Mutations at the interface of a nanobody with a DUF732 domain-containing protein

The starting design is a nanobody (VHH) that sets all three of its CDR loops against a largely helical face of the target, a DUF732 domain-containing protein. All structures are computed, and every outcome comes from comparing predicted interfaces rather than from measurement.

Target, possibly one domain of the protein: MRVTASLATLLILVGCGSSEDENKLTTKDKAYVKVVREEITGVQDMSDEKLVALAITACEVSSSGENFFETIRKISAYNLTESDASYLTGAAFAAYCPENLEKLDQ

Starting binder: EVQLVESGGGLVQPGRSLTLSCAASGFTISGLLVGWYRQAPGKQRELVAAILGAIIDYADSVKGRFTISRDNAKNSIYLQMNSLRPEDTALYYCAAYDFRSPSRYWGQGTQVTVSS

Numbering is sequential along each chain and follows no antibody scheme. In CDR1, the Gly31 backbone hydrogen-bonds to target Tyr87, and Leu33 touches target Leu101. In CDR2, Leu52 and Ile55 cover a nonpolar target patch of Ala31, Tyr32, Val35, Ala91 and Ala95, while Asp57 rests on target Pro98. In CDR3, Tyr97 meets target Leu104, Phe99 lies across target Tyr87, Gly90 and Leu104, and Pro102 touches target Phe68. Binder Arg100 and Arg104 form salt bridges with target Glu39 and Asp105, respectively.

In round 1, L52I, G53K and R100H are predicted to make the nanobody bind far worse. The variant cannot be placed reliably, so its contacts are unknown. Histidine, shorter and mostly neutral, probably cannot reproduce arginine's bonds to target Glu39 and Ser83, but any of the three mutations could be responsible.

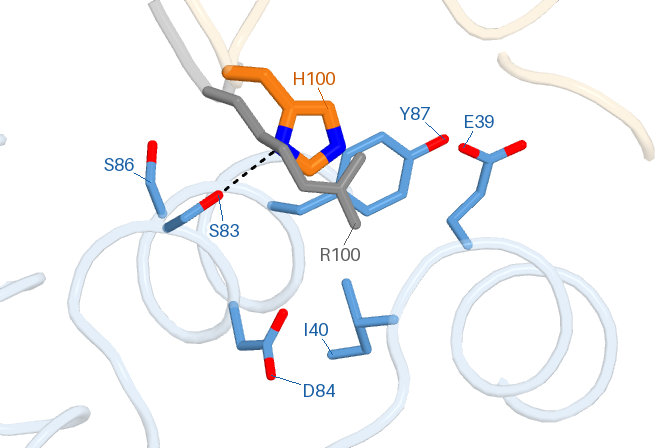
R100H near target Glu39, Ser83 and Tyr87, with the old side chain gray, the new one orange and target residues blue. In every panel, a dashed line is a polar contact in that particular model; some don't hold up in repeat predictions, and the text doesn't count them.

Following G53S, Y97F and F99W in round 2, predicted binding is much weaker. Ser53 reaches target Val35, and Trp99 spreads onto target Ser86 and Ala91. However, Phe97 loses the hydrogen bond to the target's Leu104 backbone, binder Arg100 releases target Ser83, and binder Arg104 loses its salt bridge. The added packing may not repay these polar losses.

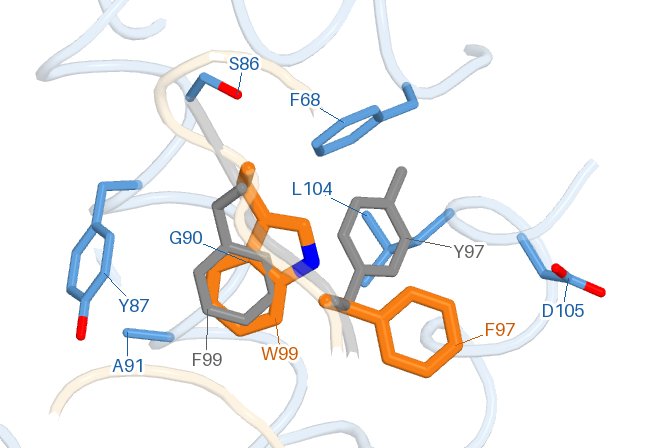
F99W and Y97F among target Tyr87, Gly90, Leu104 and Asp105.

With G31Y, L52I and R100M in place in round 3, the nanobody is expected to bind far worse. No dependable binding arrangement emerges. Methionine lacks the charge that pairs with target Glu39, and tyrosine may crowd the spot where glycine approaches target Tyr87, though neither effect is isolated.

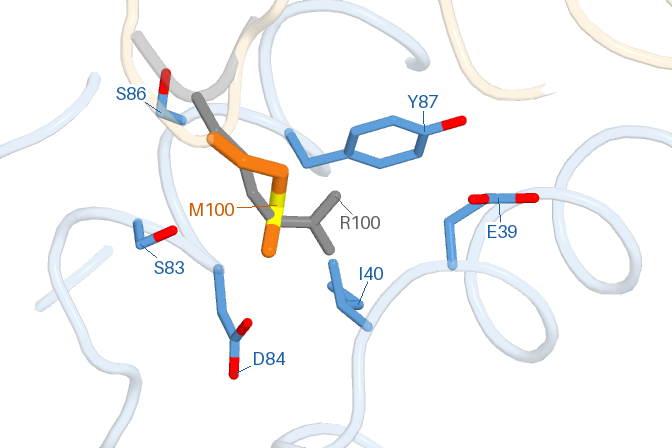
R100M beside target Glu39, Ser83 and Tyr87.

Swapping in G31W, L33M and F99H in round 4 leaves a much weaker predicted binder. The original residues all touch target Tyr87 or Leu101, but the variant's position is too uncertain for contacts to explain the loss.

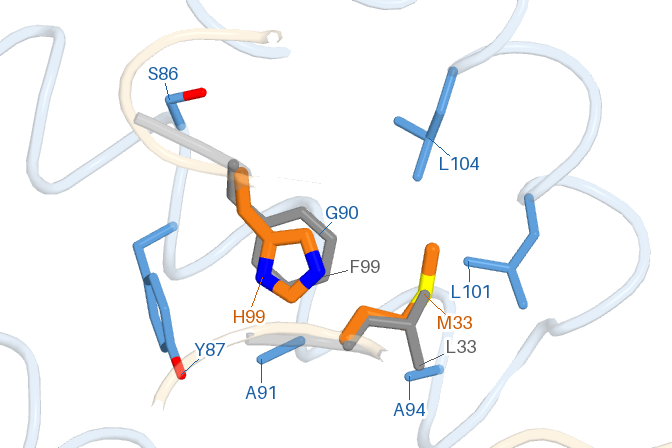
F99H and L33M, laid onto the earlier design's pose, near target Tyr87, Leu101 and Leu104.

In round 5, F99T makes little difference to predicted binding. Thr99 keeps the backbone hydrogen bond to target Ser86 while giving up the ring's packing, and binder Gly31 loses its bond. Binder Leu33, Leu47 and Leu52 find new nonpolar contacts, which may compensate.

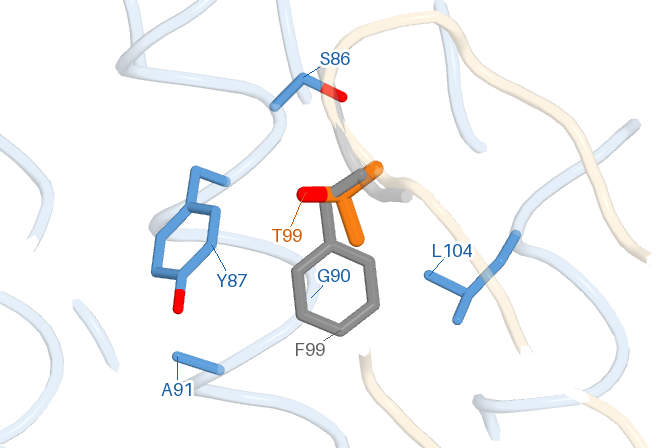
F99T facing target Ser86, Tyr87 and Gly90.

Following R100F in round 6, the nanobody is predicted to bind about as strongly as before. Arginine's salt bridge and hydrogen bonds give way to a ring lying against target Glu39, Ile40, Ser83 and Tyr87. Broad packing can apparently substitute for polar bonds here. The starting design remains the best design so far.

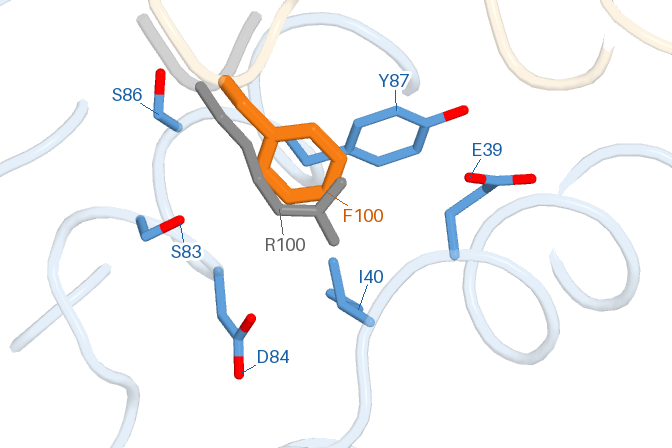
R100F among target Glu39, Ile40, Ser83 and Tyr87.

With G31A, D57R and R100S in place in round 7, modelled binding is worse. Ala31 keeps the backbone bond to target Tyr87, but Arg57 leaves target Pro98 and brings its positive charge close to target Lys28. The short Ser100 makes no lasting contact. Both repulsion and lost contact could contribute.

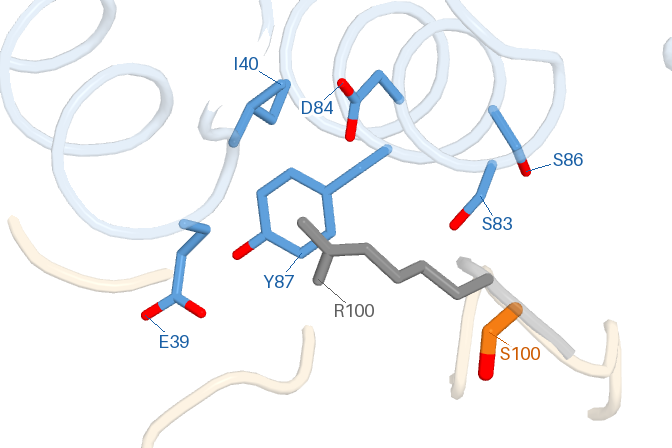
R100S near target Glu39, Ser83 and Tyr87.

Swapping in A54E in round 8 yields a stronger predicted binder. Ala54 in CDR2 only grazes target Ala31 and Val35, whereas the longer, negatively charged glutamate forms a salt bridge with target Lys34. The gain probably comes from adding a charge pair at an underused position. A54E is carried forward.

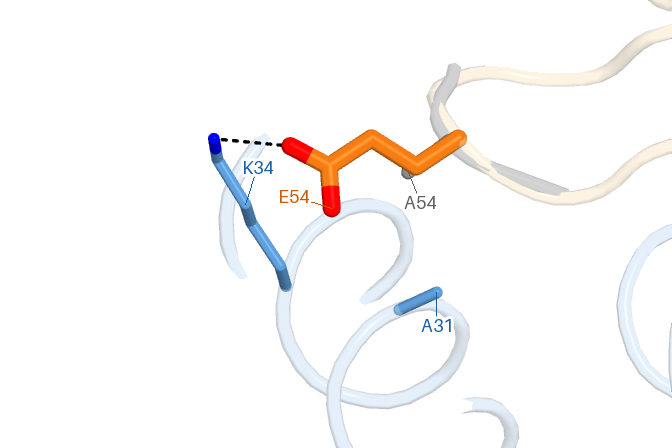
A54E beside target Ala31 and Lys34.

In round 9, Y97F leaves predicted binding about the same and is not kept. Removing the hydroxyl removes the hydrogen bond to the target's Leu104 backbone, but the ring still rests on that residue, suggesting that the bond is dispensable.

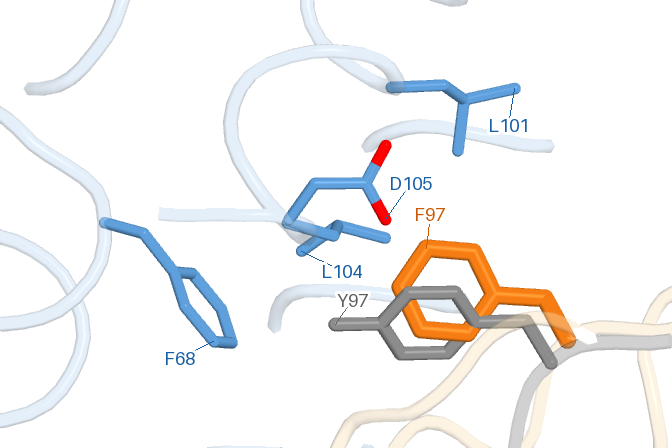
Y97F near target Phe68, Leu101 and Leu104.

Following F99N in round 10, the nanobody is expected to bind more weakly. Asn99 retains the bond to target Ser86 and adds one to the target's Tyr87 backbone, but loses contact with target Gly90 and Leu104. Since threonine sheds those contacts harmlessly, the cost may lie in burying a polar amide or in poorer compensation elsewhere.

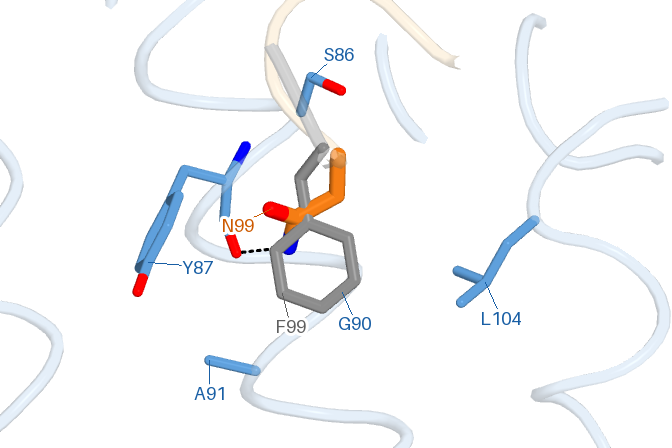
F99N facing target Ser86, Tyr87, Gly90 and Leu104.

With L52F, I55L and R104K in place in round 11, computed binding is essentially unchanged. The binder shifts, Phe52 adds contact with target Tyr87, and Leu55 exchanges target Tyr32 for Lys28. Lys104 preserves the salt bridge to target Asp105. Each position keeps its chemical character, which may explain the tolerance, and the set is not adopted.

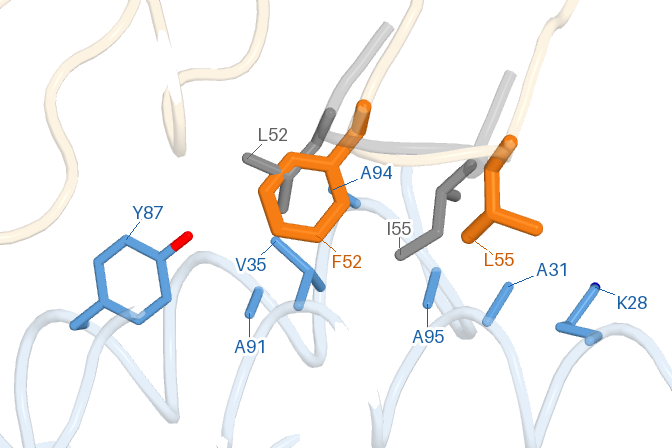
I55L and L52F among target Lys28, Ala31, Val35 and Tyr87.

Swapping in D57H in round 12 gives a stronger binder by prediction. Histidine sits on target Pro98 as aspartate does, and binder Ile55 gains contact with target Ala94. A mostly neutral ring may suit proline's nonpolar surface better than a carboxylate, though the contacts change little. D57H joins A54E in the best design so far.

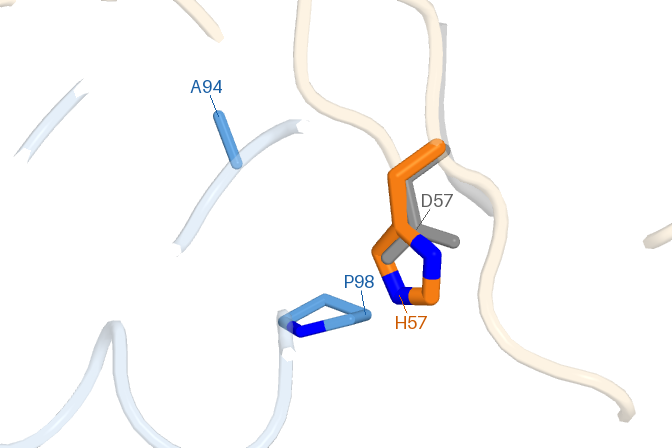
D57H beside target Ala94 and Pro98.

In round 13, L33N, F99L and R104I make predicted binding worse. Asn33, like the leucine it replaces in this design, only brushes the target, and Leu99 keeps phenylalanine's packing partners. Ile104 lies against target Glu102, Leu104 and Asp105 but cannot form a salt bridge. Binder Gly31 and Tyr97 also lose hydrogen bonds. These losses may outweigh several new framework contacts.

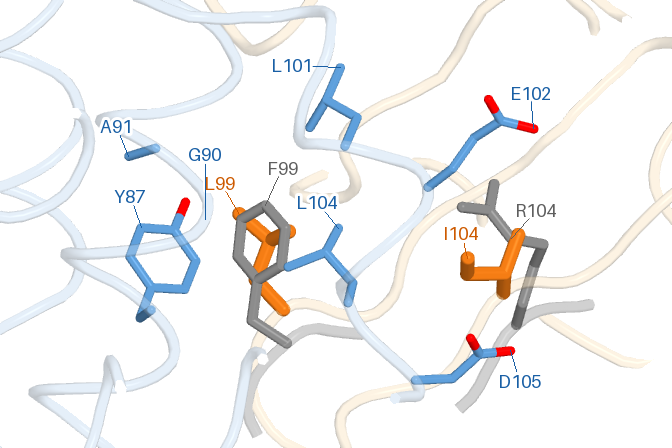
F99L and R104I near target Tyr87, Glu102, Leu104 and Asp105.

Following G53M in round 14, modelled binding weakens. Gly53 scarcely reaches target Val35, while methionine presses against both Val35 and Glu39. The added contacts do not explain the decline; the CDR2 turn may need glycine's small size or flexibility.

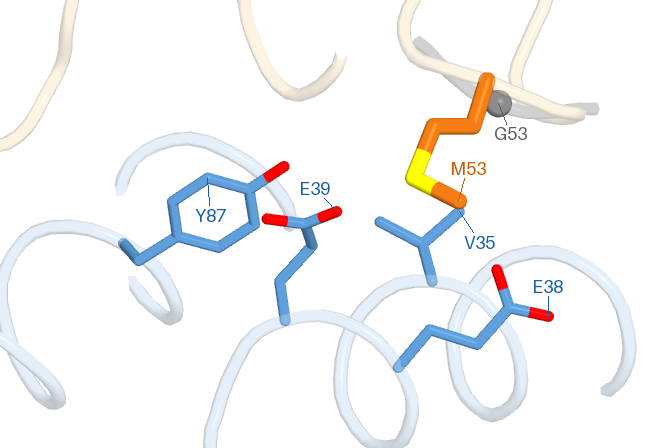
G53M beside target Val35, Glu38 and Glu39.

With Y97N, F99L and R104S in place in round 15, the nanobody is predicted to bind better. Asn97 still touches target Leu104 but loses tyrosine's hydrogen bond to its backbone. Binder Ser104 now bonds to that backbone, giving up arginine's salt bridge with target Asp105. Leu99 preserves phenylalanine's contacts, and binder Leu47, Leu52 and Ile55 gain packing, although Gly31 loses its bond. The smaller side chains may together let the surfaces settle closer. All three are carried forward.

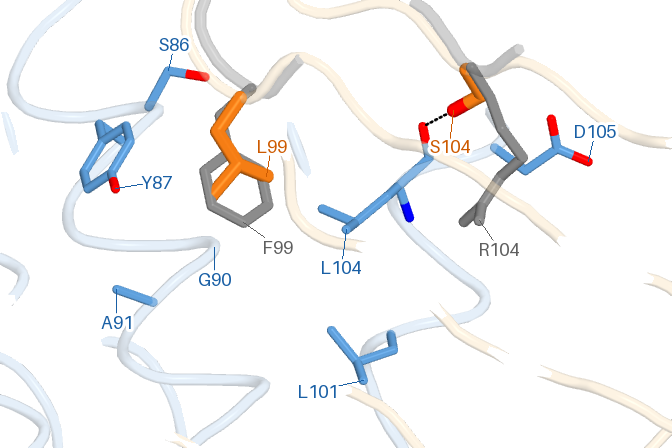
F99L and R104S among target Ser86, Tyr87, Leu104 and Asp105.

Swapping phenylalanine back in with L99F in round 16 leaves a weaker predicted binder. The ring adds target Ala91, but the backbone bond to target Ser86 disappears, and binder Leu47, Leu52 and Glu54 each lose a contact despite gains elsewhere. This isolates a preference for leucine in the present background, perhaps because it fits the helix surface more easily.

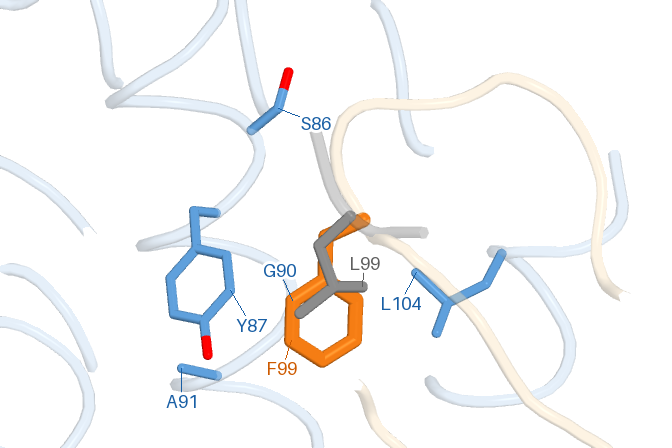
L99F facing target Ser86, Tyr87, Gly90 and Ala91.

In round 17, S104D is predicted to make the nanobody bind worse. Aspartate loses serine's hydrogen bond to the target's Leu104 backbone and places a negative charge beside target Asp105. Both changes probably contribute, and serine stays.

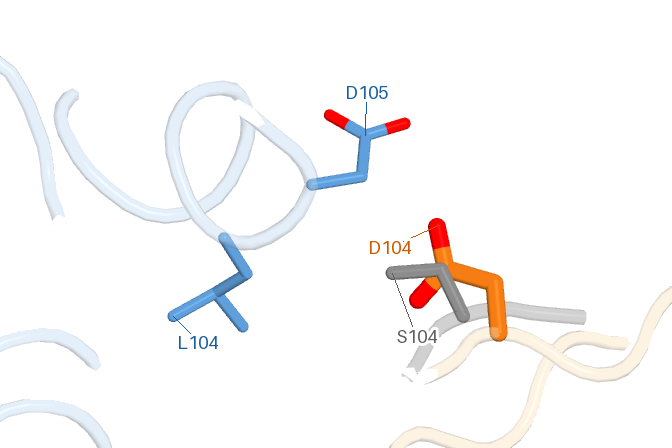
S104D beside target Leu104 and Asp105.

The best design overall comes from round 15. It carries A54E, D57H, Y97N, F99L and R104S, has a confidently modelled interface, and is predicted to bind far better than the starting design.

Final binder: EVQLVESGGGLVQPGRSLTLSCAASGFTISGLLVGWYRQAPGKQRELVAAILGEIIHYADSVKGRFTISRDNAKNSIYLQMNSLRPEDTALYYCAANDLRSPSSYWGQGTQVTVSS

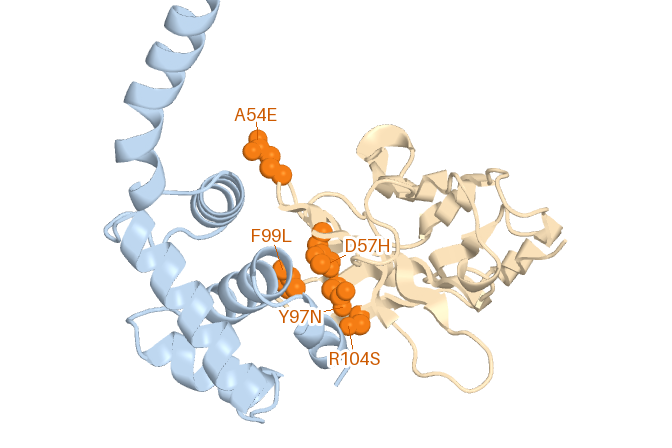
The whole final complex, with the target pale blue, the binder pale orange and side chains that differ from the start as orange spheres.

Against this target, the predictions favor a nonpolar core edged with well-matched polar groups. In CDR2, hydrophobic residues at binder positions 52 and 55 cover the patch around target Val35, Ala91 and Ala95. Glutamate at 54 pairs with target Lys34, and histidine at 57 suits target Pro98 better than aspartate does.

In CDR3, they favor leucine at 99, lying on target Tyr87, Gly90 and Leu104 with its backbone bonded to Ser86, in combination with the small polar Asn97 and Ser104. Position 100 appears to need a large side chain: arginine bonds to target Glu39, Ser83 and Asp84 in the final design, and phenylalanine does about as well in the starting one. Binder Pro102 covers target Phe68 and Phe69, while framework Arg45 and Trp106 engage target Asp105.

The predictions disfavor methionine at binder position 53, asparagine at 99 and negative charge at 104. Bulky aromatics at 31 and positive charge near target Lys28 also look unfavorable, though they appear only alongside other mutations.